# Designing a minibinder for a Paramecium PUB domain-containing protein

Target, a PUB domain-containing protein from Paramecium: MISSNQTKSLLESMEKNEDPSAFADALGLLEKLITNIINNPNEDKFKHIKMTVKALATRLFNIREMAQLLTCLGFIQLEQEFYLPDEEYATLLENYNTIKWQHILSQGRAEGPQQYQRAQEIVRQQQEAQKQYEKEQKEKEKIQQQMKYDRQERSLVKEKDSKANDLQFGAKVKTCEQLGINKNTGKRG

Starting binder: MSEREREREREREERRRRLRRALERLVADLNVMREDQFGGPDDAELLMRFARRQLREIRERFGL

This is the structural model for those sequences.
């Protein structure tokens, strides 16, 4: 999926066209709404963002391209709300870090040049940590796949055919927090 | 002397101001969450859990 590049481009455009303080406030609120979904993936109530709520209308939906942003995150627009269908949960997860990082940047931008420089450094460090974590997970999966393949070569069909993994529907995929945004969380090694 | 002391006092004042703003935003966000996502009678516990997490993050960010 390449939706995170579309989201980043849209966020950059929105930032140029909006008041910095209002945009930072909107992104902070959006991040919290998204975090509720990610922390409670089986609670359908969190997947509804109601346009009729006055505070959301004032703080979130008054940002001009917010509807487009929510669509990039996987939401669909209904009559009075944006709703995240279950099949779009992966889209939301792919874009979560992009939202968090842009919120940090926009908050710094609203506070002033010194704070913006500090925000840029924080984001750069978090992005670097994320890239390193993904590299390590890829290498780990590659090694595990080779070991599984070698073992399978010996003992053919040893695979549990009764293994009902059809529950991927509710499987906990990686989140920024569950992925260990900072490698310091995995200290014992 | 008064220059270095003045700069430290200014930094403390800035941190206090940012903390106050963060707490005010927390209250505003709680009101939105209560109305949008935690509006049912069974949602009070979830709202309190959300509030505690937000408050913990603020405490950690601003000096434990």
């Amino acid at each position: 999926m390449i939706s995170s590049n579309q989201t980043k481009s849209l966020l950059e455009s929105m930032e140029k066209n909006e008041d910095p303080s209002a945009f930072a406030d909107a992104l902070g609120l959006l991040e919290k709404l998204i975090t509720n979904i990610i922390n409670n993936p089986n609670e359908d109530k969190f997947k509804h963002i109601k346009m009729t709520v006055k505070a959301l209308a004032t703080r979130l939906f008054n940002i001009r391209e917010m509807a487009q942003l929510l669509t990039c995150l996987g939401f669909i627009q209904l009559e009075q709300e944006f709703y995240l269908p279950d099949e779009e949960y992966a889209t939301l997860l792919e874009n979560y870090n992009t939202i968090k990082w842009q919120h940090i940047l926009s908050q710094g931008r609203a506070e002033g040049p010194q704070q913006y420089q500090r925000a840029q450094e924080i984001v750069r460090q978090q992005q670097e940590a994320q890239k390193q974590y993904e590299k390590e997970q890829k290498e780990k999966e590659k090694i595990q796949q080779q070991m599984k393949y070698d073992r399978q070569e010996r003992s053919l069909v040893k695979e549990k055919d009764s293994k009902a993994n059809d529950l991927q529907f509710g499987a906990k995929v990686k989140t920024c927090e569950q992925l260990g945004i900072n490698k310091n969380t995995g200290k014992r090694g | 002397m008064s220059e270095r002391e003045r700069e430290r006092e200014r930094e403390r004042e800035e941190r206090r101001r940012r903390l106050r703003r963060a707490l005010e935003r927390l209250v505003a966000d709680l009101n939105v969450m209560r109305e949008d996502q935690f509006g049912g009678p069974d949602d009070a516990e979830l709202l309190m859990r959300f509030a505690r997490r937000q408050l913990r993050e603020i405490r950690e960010r601003f000096g434990l």

All structures and binding changes here are computed predictions, not measurements.

## Step 1

Problem: Is D29S likely to make the binder stickier toward the target?

Solution: No, likely far less sticky. Asp29, on the binder's first helix, rests against target Lys32 and forms salt bridges with it and target Arg59. Serine lacks the charge for either bridge, and the variant has no reliable bound structure.

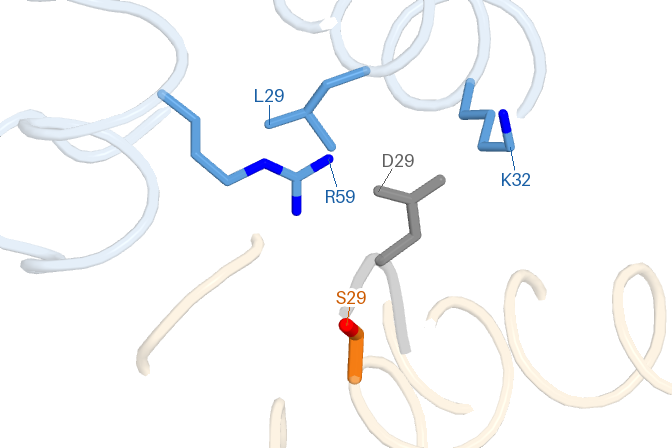
D29S overlaid on the starting pose near target Leu29, Lys32 and Arg59, with the old side chain gray, the new orange and target residues blue. These views use one predicted model apiece and draw its polar contacts as dashes; only those that persist from model to model count as bonds in the text.

## Step 2

Problem: True or false: compared with the current lead, still the starting design, M33R changes binding very little.

Solution: False; predicted binding deteriorates sharply. Binder Met33 nestles against target Lys32 and Leu33. Arginine may fail because it brings positive charge beside a lysine and a greasy leucine.

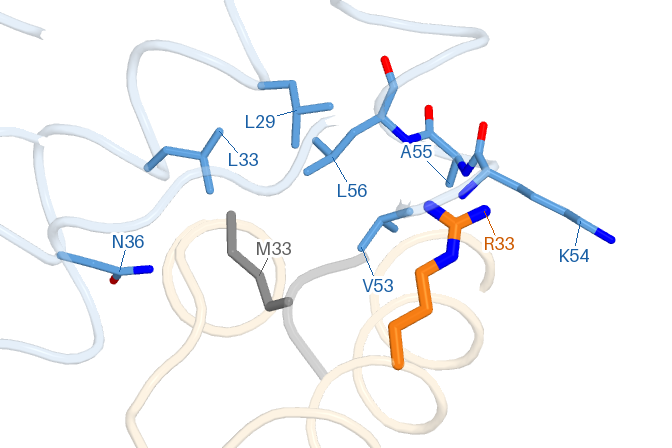
M33R overlaid near target Leu29, Leu33 and Leu56.

## Step 3

Problem: Would M33R+E35L+D36N outcompete the current lead for the target?

Solution: No, plausibly it would lose badly. In the lead, Glu35 grazes target Val53, while Asp36 lies against target Val53 and Leu56. M33R is damaging alone, so the other swaps cannot be judged.

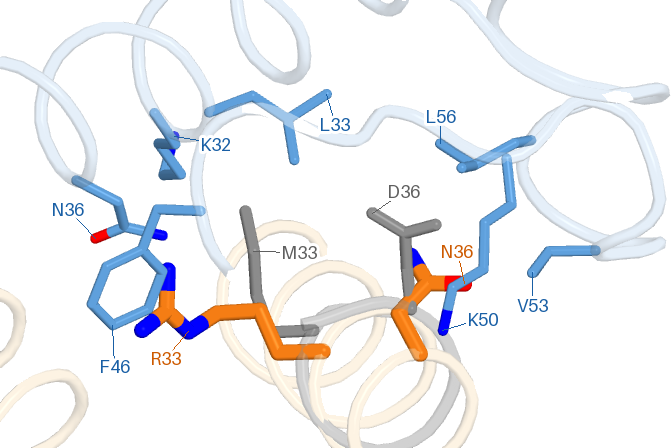
M33R+D36N overlaid near target Lys32, Leu33 and Val53.

## Step 4

Problem: After D29I, how well does this binder bind?

Solution: Probably far less well than before. Isoleucine offers more nonpolar surface than serine, but that apparently cannot replace the salt bridges to target Lys32 and Arg59.

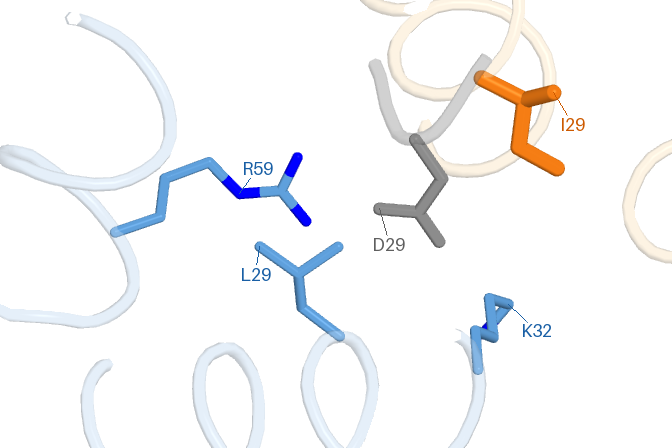
D29I overlaid near target Leu29, Lys32 and Arg59.

## Step 5

Problem: Is M33Y+D36W+F38Q likely to make the binder stickier?

Solution: No, likely much less sticky. Two bulky rings may crowd the patch around target Leu33, Val53 and Leu56. The binder's loop also gives up Phe38, its aromatic partner for target Phe46. Any of these could be responsible.

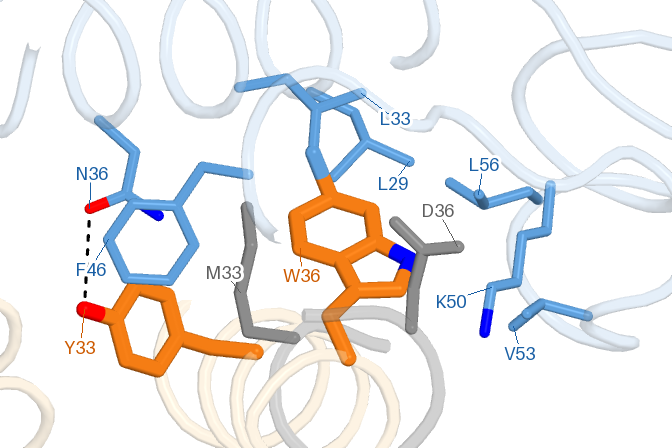
M33Y+D36W near target Leu33, Phe46 and Leu56.

## Step 6

Problem: True or false: A28L+D36K+F50N changes the current lead's binding very little.

Solution: False; modelled binding falls steeply. Binder Ala28 only brushes target Arg59, but Phe50, on the second helix, leans on target Lys32 and Asn36. Losing that ring may hurt, as may putting binder Lys36 near target Lys50.

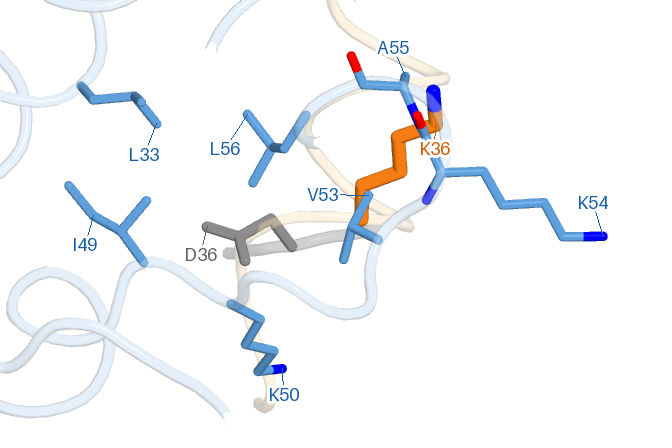
D36K overlaid near target Lys50, Val53 and Leu56.

## Step 7

Problem: Would R25S+E35Y+F50S outcompete the current lead?

Solution: No, plausibly it would lose by a wide margin. The swaps remove both binder Arg25, which pairs with target Asp25, and the binder's Phe50 ring. Serine is probably too small to fill either role, though the effects cannot be separated.

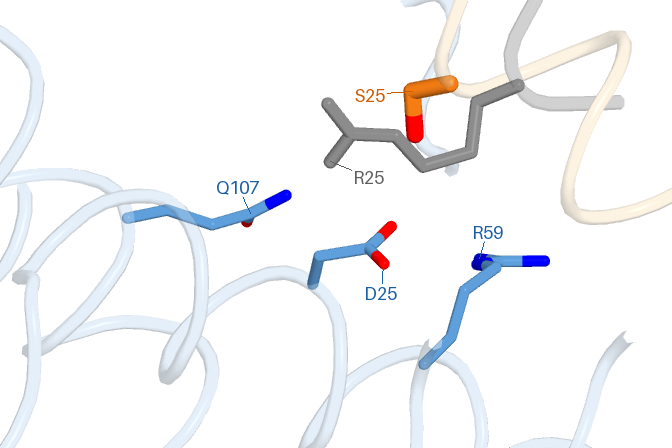
R25S near target Asp25, Arg59 and Gln107.

## Step 8

Problem: After D36P+Q37R+Q54N, how well does this binder bind?

Solution: Probably much less well. Binder Gln37 touches target Leu33 and Phe46 and hydrogen-bonds to target Asn36 and the Phe46 backbone, while binder Gln54 meets target Lys32. Arginine could upset those bonds, and proline could distort the first helix.

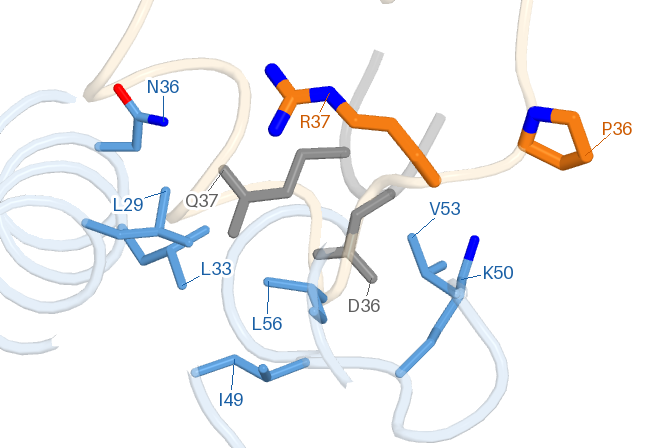
D36P+Q37R overlaid near target Leu33, Asn36 and Val53.

## Step 9

Problem: Is D29A likely to make the binder stickier?

Solution: No, likely far less sticky. Alanine suits a helix but cannot pair with target Lys32 or Arg59. Three different neutral replacements now fare alike, suggesting that the negative charge matters.

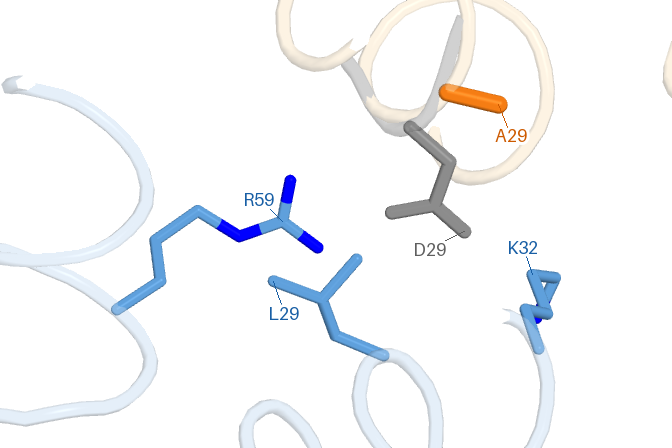
D29A overlaid near target Leu29, Lys32 and Arg59.

## Step 10

Problem: True or false: R25K+E35F+D36S changes the current lead's binding very little.

Solution: True, as predicted here, so the lead stays. Binder Lys25 preserves the salt bridge to target Asp25, and Phe35, like the glutamate before it, only skims target Val53. Binder Ser36 makes lighter contact than aspartate, perhaps offset by new contacts from Gln37 to target Asn36 and the Leu33 backbone.

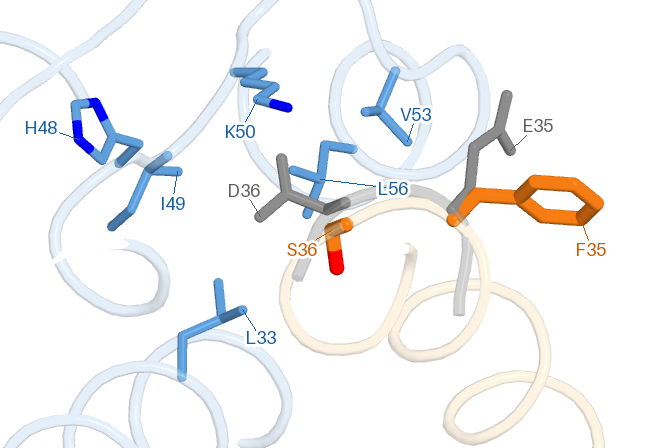
E35F+D36S near target Leu33, Val53 and Leu56.

## Step 11

Problem: Would Q54N outcompete the current lead?

Solution: Yes, plausibly it would, and it becomes the current lead. The shorter amide still rests on target Lys32, while binder Arg61 gains a hydrogen bond to target Gln107. The second helix may settle differently, since the local contact does not explain the gain. The loss in step 8 therefore probably involves its other swaps.

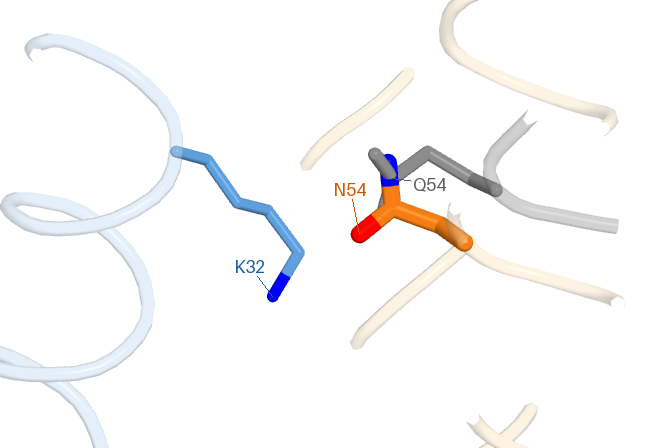
Q54N beside target Lys32.

## Step 12

Problem: After R17E+A28L+V32I, how well does this binder bind?

Solution: Probably far less well than the current lead. Binder Arg17 has no lasting target contact, Ala28 just reaches target Arg59, and Val32 sits against target Leu56. Added bulk might crowd this area, but the contacts single out no cause.

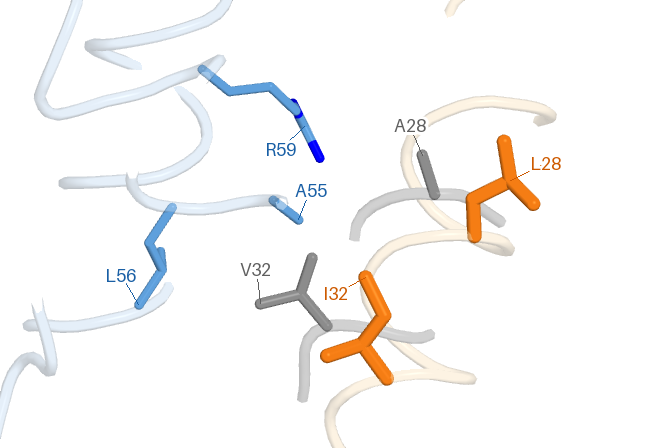
A28L+V32I overlaid near target Ala55, Leu56 and Arg59.

## Step 13

Problem: Is R25Y+D29Y+D36M likely to make the binder stickier?

Solution: No, likely much less sticky. The tyrosines remove the charges that pair with target Asp25, Lys32 and Arg59. That could explain the drop, whatever methionine does beside target Val53.

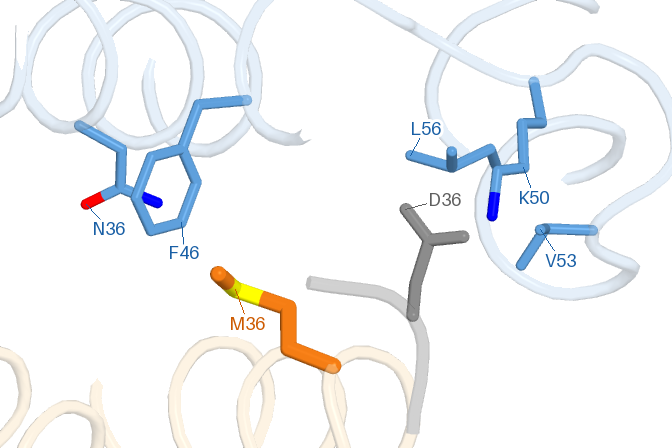
D36M overlaid near target Lys50, Val53 and Leu56.

## Step 14

Problem: True or false: R18L+R21P+D29E changes the current lead's binding very little.

Solution: False; computed binding deteriorates greatly. In the lead, Arg18 touches target Glu111, while Arg21 has no consistent partner. Proline may kink the helix, and glutamate, though still negative, may be too long for the bridges to target Lys32 and Arg59.

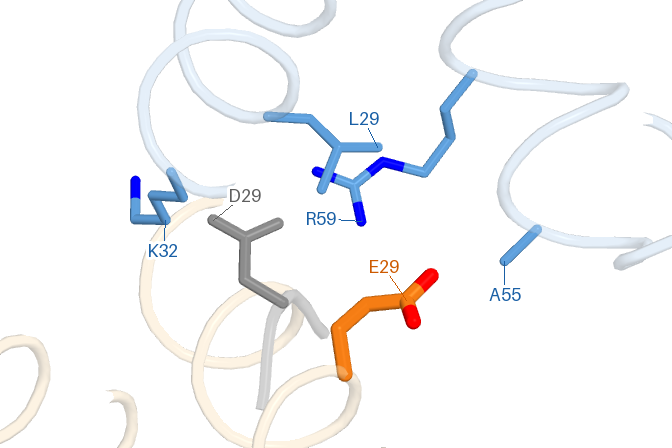
D29E overlaid near target Lys32, Ala55 and Arg59.

## Step 15

Problem: Would V32F+Q37H+R61L outcompete the current lead?

Solution: No, plausibly it would lose heavily. Phenylalanine may be too large against target Leu56, histidine may miss glutamine's hydrogen bond to target Asn36, and leucine cannot keep arginine's bond to target Gln107. None is tested alone.

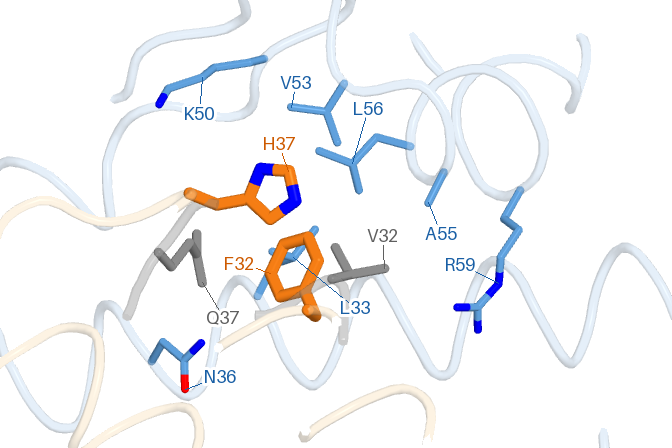
V32F+Q37H overlaid near target Leu33, Asn36 and Leu56.

## Step 16

Problem: After D36M+R53Y+R61H, how well does this binder bind?

Solution: Probably much less well. In the lead, Asp36 contacts target Val53, Arg53 lies on target Thr35, and Arg61 bonds to target Gln107. The new rings may lack arginine's flexible reach, but methionine could also contribute.

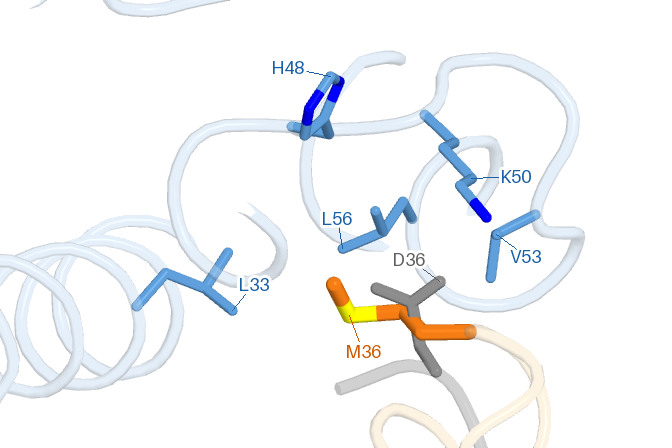
D36M near target Lys50, Val53 and Leu56.

## Step 17

Problem: Is D36L+Q37F+F50W likely to make the binder stickier?

Solution: Yes, likely stickier, and all three swaps join Q54N in the current lead. Where binder Asp36 meets only target Val53, leucine also reaches target Lys50 and Leu56. Binder Phe37 keeps contact with target Leu33 and Phe46 and adds Lys45, including a backbone hydrogen bond. Its ring cannot hydrogen-bond to target Asn36, but binder Trp50 now does, while still resting on target Lys32.

Fuller nonpolar coverage seems to outweigh two losses: binder Asp43's salt bridge to target Lys45 and binder Leu46's contact with target Phe46. The credit belongs to the combination.

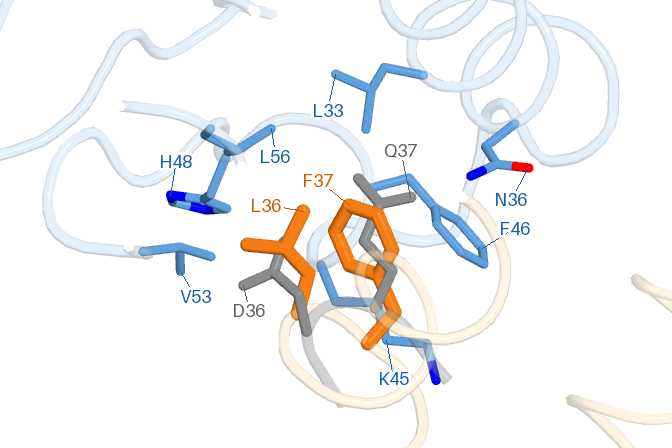
D36L+Q37F near target Leu33, Lys45, Phe46, Val53 and Leu56.

## Step 18

Problem: True or false: V32I changes the current lead's binding very little.

Solution: True; predicted binding is about the same, so the lead keeps Val32. Both side chains touch target Leu29, but isoleucine trades target Leu56 for Ala55, and binder Asn54 loses contact with target Lys32. This hints that V32I alone does not explain step 12, although the lead has since changed.

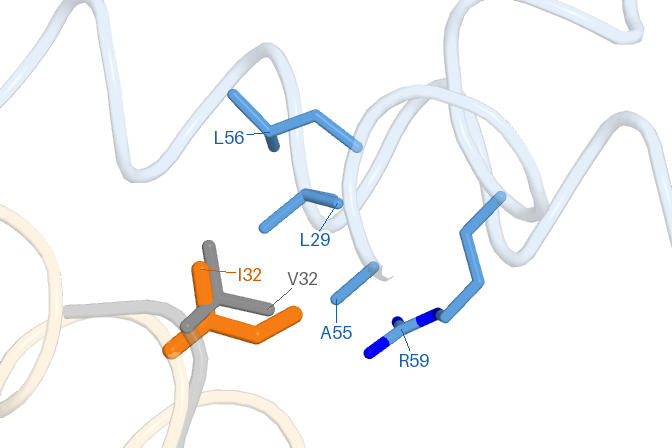
V32I near target Leu29, Ala55 and Leu56.

## What this target wants from a binder

The best design carries D36L+Q37F+F50W+Q54N and is predicted, with a confidently modelled interface, to bind far better than the start.

Final binder: MSEREREREREREERRRRLRRALERLVADLNVMRELFFGGPDDAELLMRWARRNLREIRERFGL

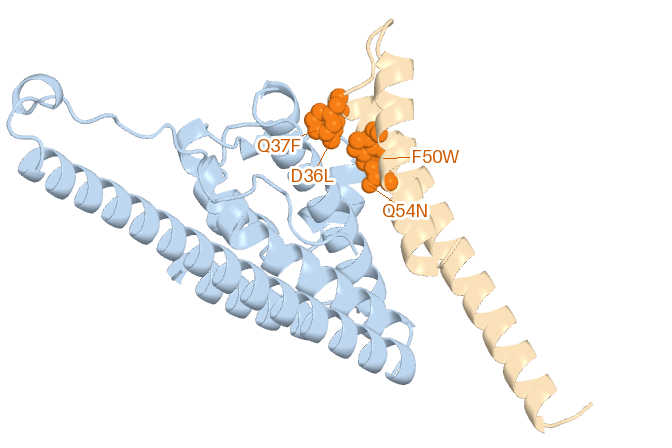
The final complex, with the target pale blue, the binder pale orange and changed side chains as orange spheres.

The predictions favor matched charges along the binder's first helix. Asp29, facing target Lys32 and Arg59, has the clearest support. Position 25 suits a positive residue opposite target Asp25, with either arginine or lysine forming the bridge.

Further along, they favor nonpolar side chains: valine or isoleucine at binder position 32, then Met33, Leu36, Phe37 and Phe38, together covering target Leu29, Leu33, Phe46, Val53 and Leu56. On the second helix, they favor Trp50 bonding to target Asn36, the short Asn54 beside target Lys32, and Arg61 reaching target Gln107 and Glu111. Binder Leu36, Phe37 and Trp50 are supported only as a set.

The predictions argue against neutralizing binder Asp29 or putting arginine at position 33. Less firmly, because the evidence comes from combined swaps, they disfavor proline in the first helix, a large ring at 32, small polar residues at 50 and the loss of Arg61.